The target is a carrier domain-containing protein from Actinomycetes.

Target sequence: MSATTPAPVASSAPWDPRFEQVLRGALRLLSPGDVLAPDTCLSAAGMDSMSTIDTLMQLEDIYEVTFPDDRLTGETFATPGALWAVLGELRAAG

Starting nanobody, numbered sequentially along the chain: QVQLVESGGGLVQAGGSLRLSCAASGSAISDFDVGWYRQAPGKQRELVAAIDTGGDIHYADSVKGRFTLSRDNAKNTVYLQMNSLKPEDTAVYYCNVVGWRIYWGQGTQVTVSS

Predicted starting complex, target first:
């Protein structure tokens, strides 16, 4: 009988932990045990105008990007997946 | 299309007062959540004060009791009255509105000398 190293647990998040931490700080209706999914409706999870702007500013600082005017839309901030995709585009450009 | 113009910044001694204005065009300011933000050199932009469409106002702890946010719908303008100013209030102040999209003004410089 031999001991084996447990297989690593695959991450279910399509984004890195800093992104998730920022979003969870803005989502006052999301419990710590709830899953943040790519299609989670951010407004239903508690994101409002002030937390949207705070999220924007934190992401710009952490990832050293600037969201262009044409991306400052409700569609960009509708879900984590939409926001992460736009962020990914901006990181690749810069 | 909404345009925002901030005004009222300047140089003032500690203990003094300034009133900032954020004049909107293109839509009624009452239709938006409106906020004042500031950015000091080398720091992140931070919330100062905000008013929602229902008239509820929030202030950052650092400015409570010294700053007053108000809205004049007839002039399509939001004001930030800043009293008892301190050197740490020195920053560029930005107006922001959130509706179907996010709009920023160009900013106005406030400098508080000791």
């Amino acid at each position: 009988m031999s001991a084996t190293t447990p297989a690593p647990v695959a991450s279910s998040a399509p984004w890195d932990p800093r992104f998730e931490q920022v979003l969870r700080g803005a989502l006052r209706l999301l419990s710590p045990g709830d899953v943040l999914a790519p299609d989670t409706c951010l407004s239903a999870a508690g994101m409002d105008s002030m937390s949207t702007i705070d999220t924007l500013m934190q992401l710009e600082d952490i990832y050293e990007v600037t969201f262009p005017d044409d991306r400052l839309t409700g569609e960009t901030f509708a879900t984590p997946g939409a926001l992460w995709a736009v962020l990914g585009e901006l990181r690749a450009a810069g | 299309q909404v345009q925002l113009v901030e005004s009222g910044g300047g140089l003032v001694q500690a203990g003094g007062s300034l009133r900032l204005s954020c004049a909107a065009s293109g839509s009624a300011i009452s239709d938006f959540d409106v906020g004042w933000y500031r950015q000091a050199p080398g720091k992140q932009r931070e919330l100062v004060a905000a008013i929602d469409t229902g008239g509820d106002i929030h202030y950052a702890d650092s400015v409570k009791g010294r700053f007053t946010l108000s809205r004049d719908n007839a002039k399509n303008t939001v004001y930030l009255q800043m009293n008892s100013l301190k050197p740490e209030d020195t920053a560029v102040y930005y107006c922001n509105v959130v509706g179907w999209r996010i709009y920023w003004g160009q900013g106005t410089q406030v400098t508080v000398s000791s």

All structures here, and all verdicts on whether a mutation strengthens, weakens or maintains binding, are computed rather than measured.

What happens with the mutation Trp100 to Gly, in the binder's CDR3 loop, where the backbone hydrogen-bonds to that of target Gly74? The mutant scores above the start and is kept. The bond survives, and neighboring binder Arg101 now rests against target Leu72. Removing the bulky ring may let the loop settle better.

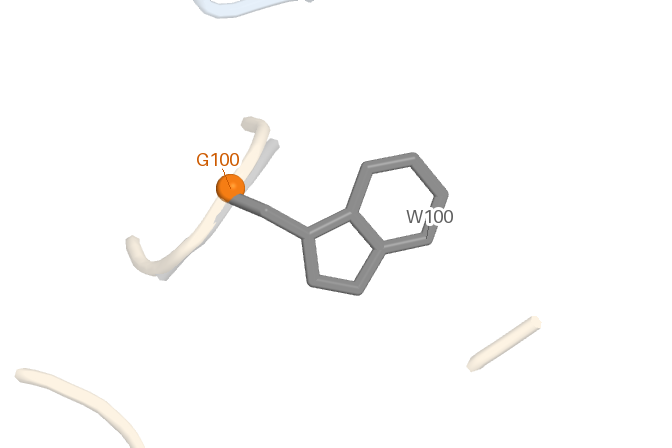
Trp100 to Gly, with the old side chain gray and the new orange; target residues are blue when close enough to draw, and none is here. In every panel, a dashed line is a polar contact in that particular model; the text follows the consensus of the predictions, so the two can differ.

How does the binder take Asp33 to Ala, Arg101 to Leu and Ile102 to Ser together? Asp33 hydrogen-bonds to target Ser49, Arg101 forms a salt bridge with target Asp69, and Ile102 nestles among target Ile53, Leu72 and Phe77. This mutant comes out far behind in the prediction and is dropped. It has no reliable pose, and the blame cannot be divided among its mutations.

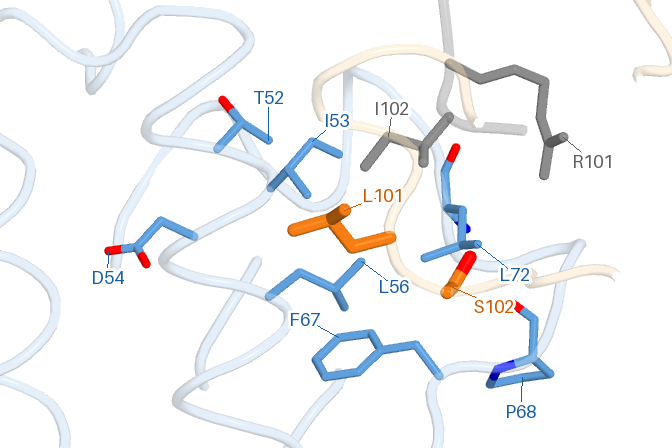
Arg101 to Leu and Ile102 to Ser, overlaid on the earlier pose near target Ile53, Leu56 and Leu72.

What about Thr53 to Ser, at a CDR2 position with no consistent target contact? It scores above the best design so far and is carried forward. The smaller serine just grazes target Asp48, too little to explain the gain.

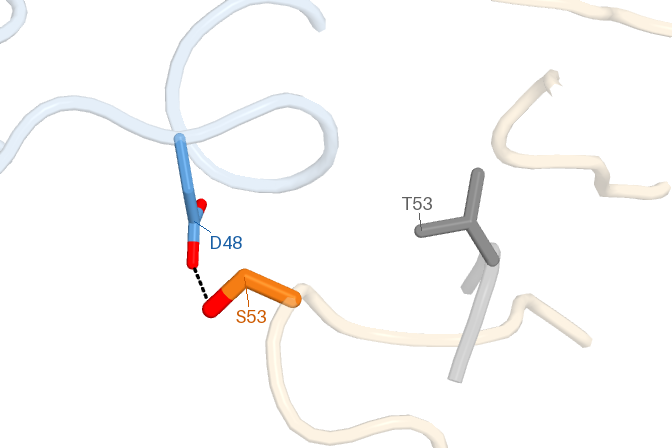
Thr53 to Ser beside target Asp48, with the old binder overlaid on the new pose.

Where do Ala50 to Pro, Ser53 to Pro and Gly100 to Arg lead? The old residues meet target Met50, Asp48 and Gly74, respectively. The mutant scores far below the best design so far. The Met50 and Gly74 contacts persist, but the faint Asp48 contact goes, as does Arg101's salt bridge to target Asp69. The prolines may strain CDR2, or the new arginine may disturb its neighbor.

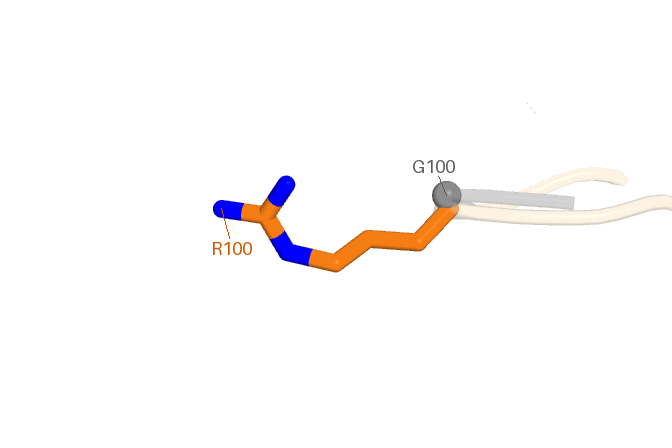
The binder's Gly100 to Arg mutation.

What does Val98 to Asp do, where the CDR3 valine lies against target Ser49 and Ile53? It puts the binder far behind in the prediction. Aspartate hydrogen-bonds to Ser49 but leaves Ile53. Binder Arg101 also loses its salt bridge and its contact with target Leu72, and Ile102 parts from target Phe77. A charge beside this hydrophobic patch probably costs more than the hydrogen bond repays.

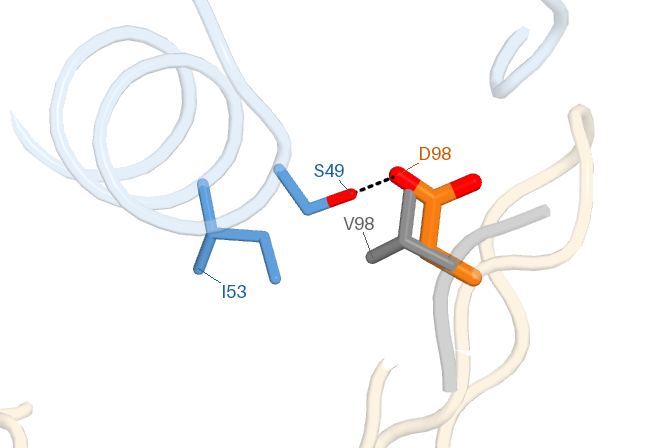
Val98 to Asp with target Ser49 and Ile53.

How about Gly54 to Asp, Gly55 to Asp and Gly100 to Asp? Of these binder glycines, only Gly100 has a steady partner, target Gly74. The mutant scores about level and is not adopted. Both CDR2 aspartates stay clear of the target and Asp100 only brushes Gly74, so the charges probably face solvent.

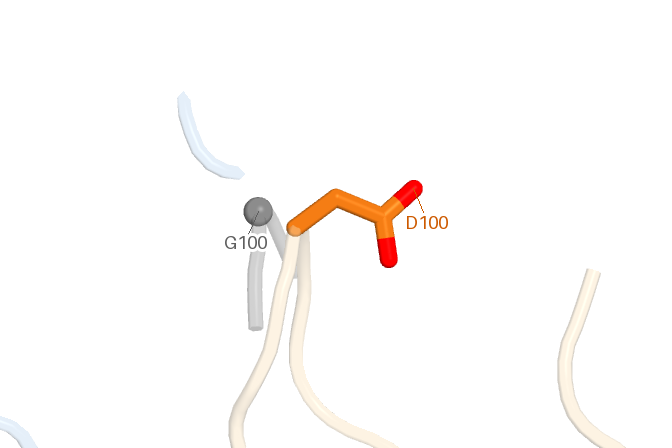
The binder's Gly100 to Asp mutation.

What follows from Arg101 to Trp? The arginine holds target Asp69 by a salt bridge and a hydrogen bond to its backbone, and lies along target Leu72 and Thr73. The mutant scores far below the best design so far. Tryptophan leans on target Asp70 and Thr73 but makes neither link to Asp69, suggesting that bulk cannot replace the charge pairing.

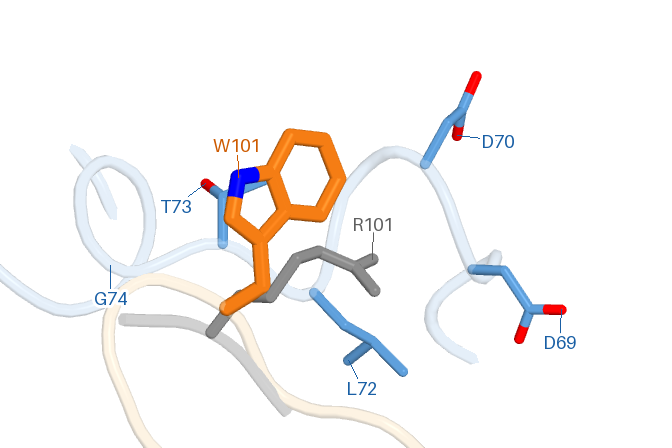
Arg101 to Trp among target Asp69, Asp70, Leu72, Thr73 and Gly74.

What comes of combining Phe32 to Tyr, Ser53 to Thr and Gly100 to Glu? Phe32 has no regular target partner, Ser53 skims target Asp48, and Gly100 bonds to target Gly74. The prediction is roughly a tie, so none is kept. Tyr32 and Thr53 make no lasting contact, while Glu100 retains the backbone bond. Since Thr53 undoes an earlier gain, opposing effects could be cancelling.

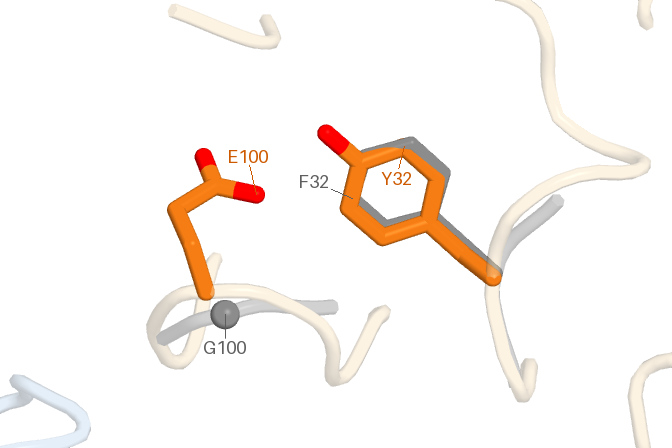
Gly100 to Glu and Phe32 to Tyr on the binder.

How does Ile102 to Ser fare alone? The isoleucine touches target Ile53, Leu72 and Phe77, and pairs backbones with Leu72. The mutant falls far behind in the prediction. No dependable pose emerges, probably because a small polar side chain leaves this hydrophobic site unfilled.

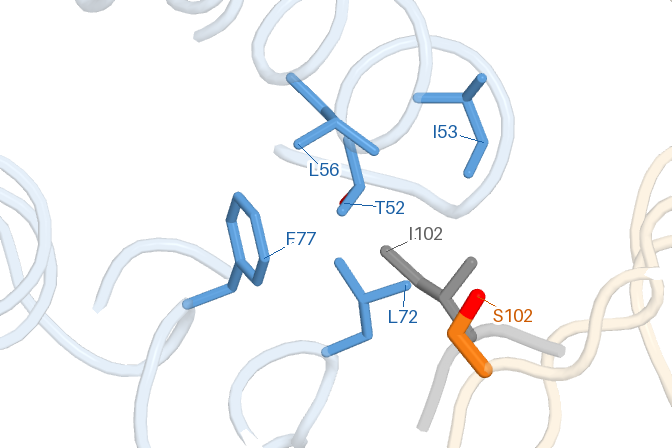
Ile102 to Ser, overlaid on the earlier pose near target Ile53, Leu72 and Phe77.

And Ser53 to His, Val98 to Ser and Ile102 to Leu? These alter the light touch on target Asp48 and two side chains that share target Ile53. The trio scores far below the best design so far and cannot be placed with confidence. Disrupted hydrophobic packing is plausible, though leucine's own effect is not isolated.

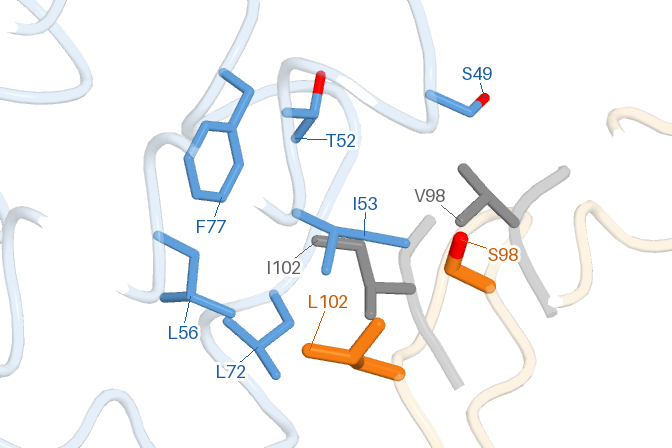
Ile102 to Leu and Val98 to Ser near target Ser49, Ile53, Leu72 and Phe77.

What is the effect of Asp33 to Leu, where the CDR1 aspartate touches and hydrogen-bonds to target Ser49? The prediction puts it far behind, with no trustworthy pose. Leucine is similar in shape, but its side chain cannot hydrogen-bond, so polarity seems to matter here.

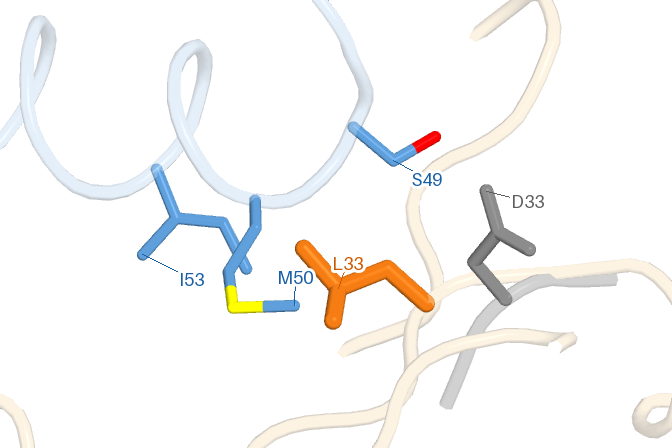
Asp33 to Leu with target Ser49, Met50 and Ile53.

Where do Val34 to Ala, Gly54 to Asp and Gly100 to Glu leave the binder? Only Gly100 reliably meets the target, at Gly74. The mutant comes out ahead in the prediction and becomes the best design so far. Binder Ala34 and Asp54 make no steady contact, and Glu100 merely grazes Gly74, so the contacts do not explain the gain. Only Ala34 is previously untried, but no mutant tests it alone.

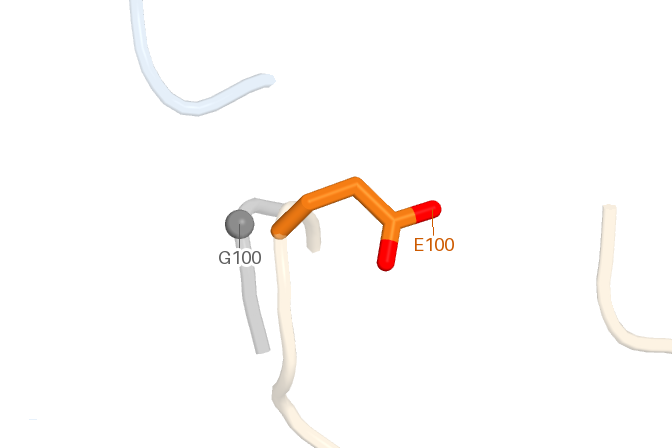
The binder's Gly100 to Glu mutation.

How does Ile102 to Phe suit the site formed by target Ile53, Leu72 and Phe77? It scores far below the best design so far. The ring keeps Leu72, Phe77 and the backbone bond but trades Ile53 for target Thr52, while binder Arg101 loses its salt bridge and Leu72 contact. The larger side chain probably shifts the loop.

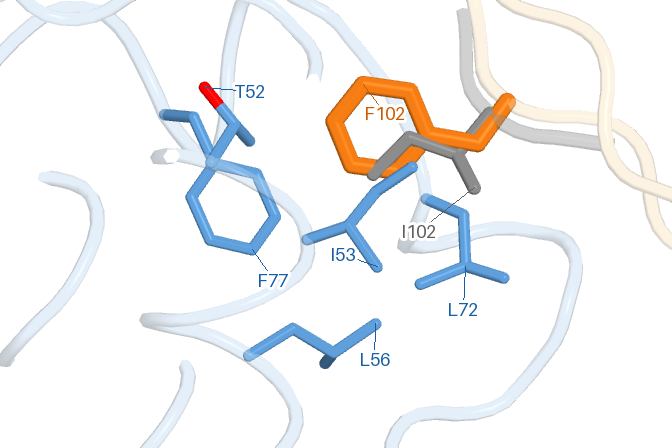
Ile102 to Phe among target Thr52, Ile53, Leu56, Leu72 and Phe77.

What about Ala28 to Thr, at a CDR1 position without a stable target contact? The prediction hardly moves, and alanine stays. Threonine finds no partner either.

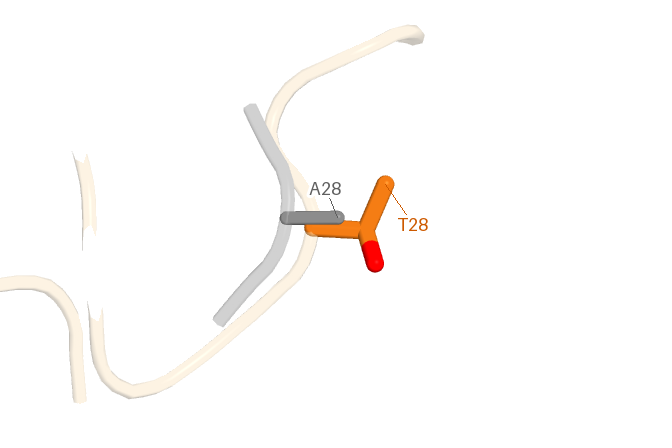
The binder's Ala28 to Thr mutation.

What does Phe32 to Tyr do by itself, given that the ring has no consistent target partner? It scores about even and is left out. The added hydroxyl apparently has nothing on the target to hold.

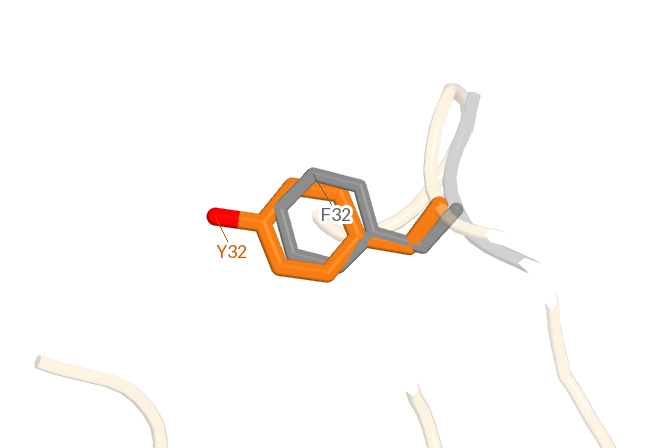
The binder's Phe32 to Tyr mutation.

How does Glu100 to Asp compare, where glutamate lightly touches target Gly74? The two are about level in the prediction, and glutamate remains. Aspartate makes the same glancing contact, so the acid's length seems unimportant.

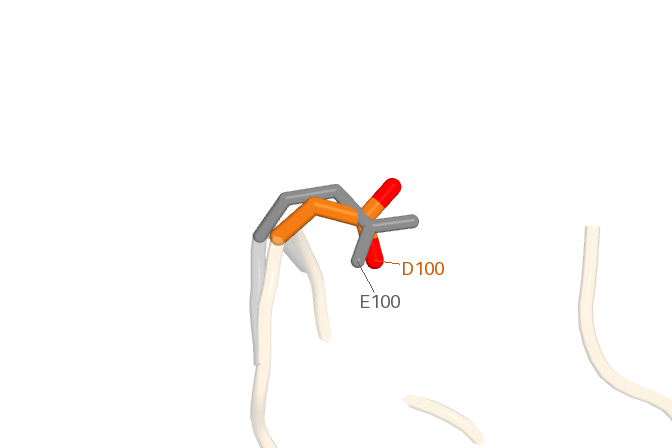
The binder's Glu100 to Asp mutation.

What happens with Ile102 to Tyr, again against target Ile53, Leu72 and Phe77? The mutant comes out far behind in the prediction. Tyrosine reaches target Ser49 and hydrogen-bonds to target Thr52, but loses Phe77. Binder Gln44 switches from target Asp61 to the backbone of target Met57, and binder Asn96 leaves Ile53. As with phenylalanine, fitting a ring seems to displace other contacts.

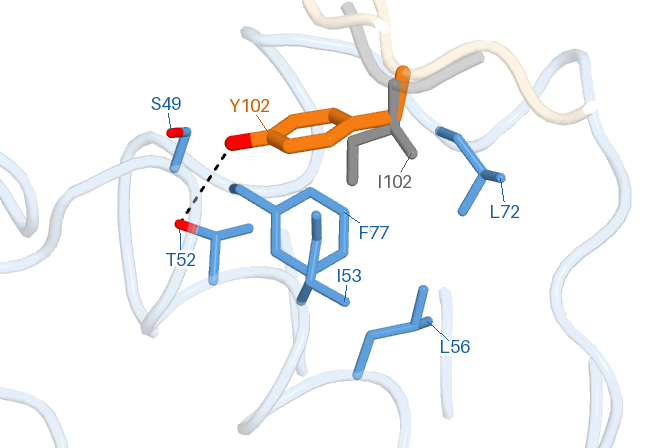
Ile102 to Tyr near target Ser49, Thr52, Ile53, Leu72 and Phe77.

And Ala28 to Ser, where alanine has no steady hold on the target? It scores much the same as the best design so far and is not retained. Serine also stays unengaged, consistent with a position outside the interface.

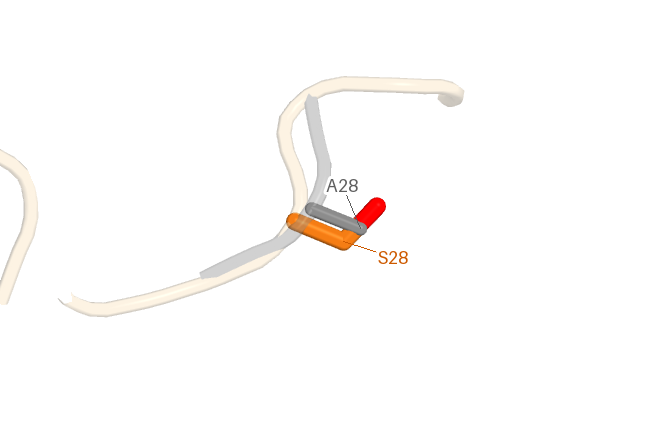
The binder's Ala28 to Ser mutation.

The overall best design carries Val34 to Ala, Thr53 to Ser, Gly54 to Asp and Trp100 to Glu. It scores far above the start, with a confidently predicted interface.

Final sequence: QVQLVESGGGLVQAGGSLRLSCAASGSAISDFDAGWYRQAPGKQRELVAAIDSDGDIHYADSVKGRFTLSRDNAKNTVYLQMNSLKPEDTAVYYCNVVGERIYWGQGTQVTVSS

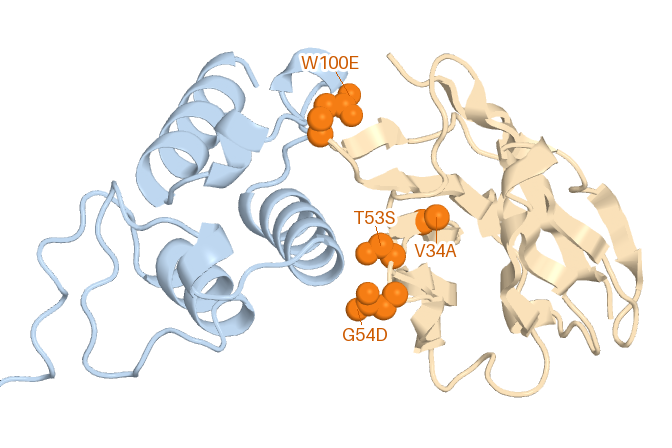
The final complex, with the target pale blue, the binder pale orange and side chains that differ from the start as orange spheres.

The predictions favor a binder that covers the target's hydrophobic patch with compact, branched side chains: Val98 against target Ile53, and Ile102 among target Ile53, Leu72 and Phe77. Beside these, they favor polar partners, with Asp33 hydrogen-bonding to target Ser49 and Arg101 pairing with target Asp69. Binder Tyr37, Gln44, Arg45, Ala50, His58, Asn96 and Trp104 complete the interface along target Met50, Ile53, Met57 and Asp61, though none is tested alone.

The predicted gains come from the margins, where serine suits binder position 53 and glycine or an acid suits position 100. The changes to avoid are a negative charge at 98, serine or an aromatic ring at 102, and hydrophobic replacements for Asp33 or Arg101. Even a new hydrogen bond does not appear to make up for disturbing that core.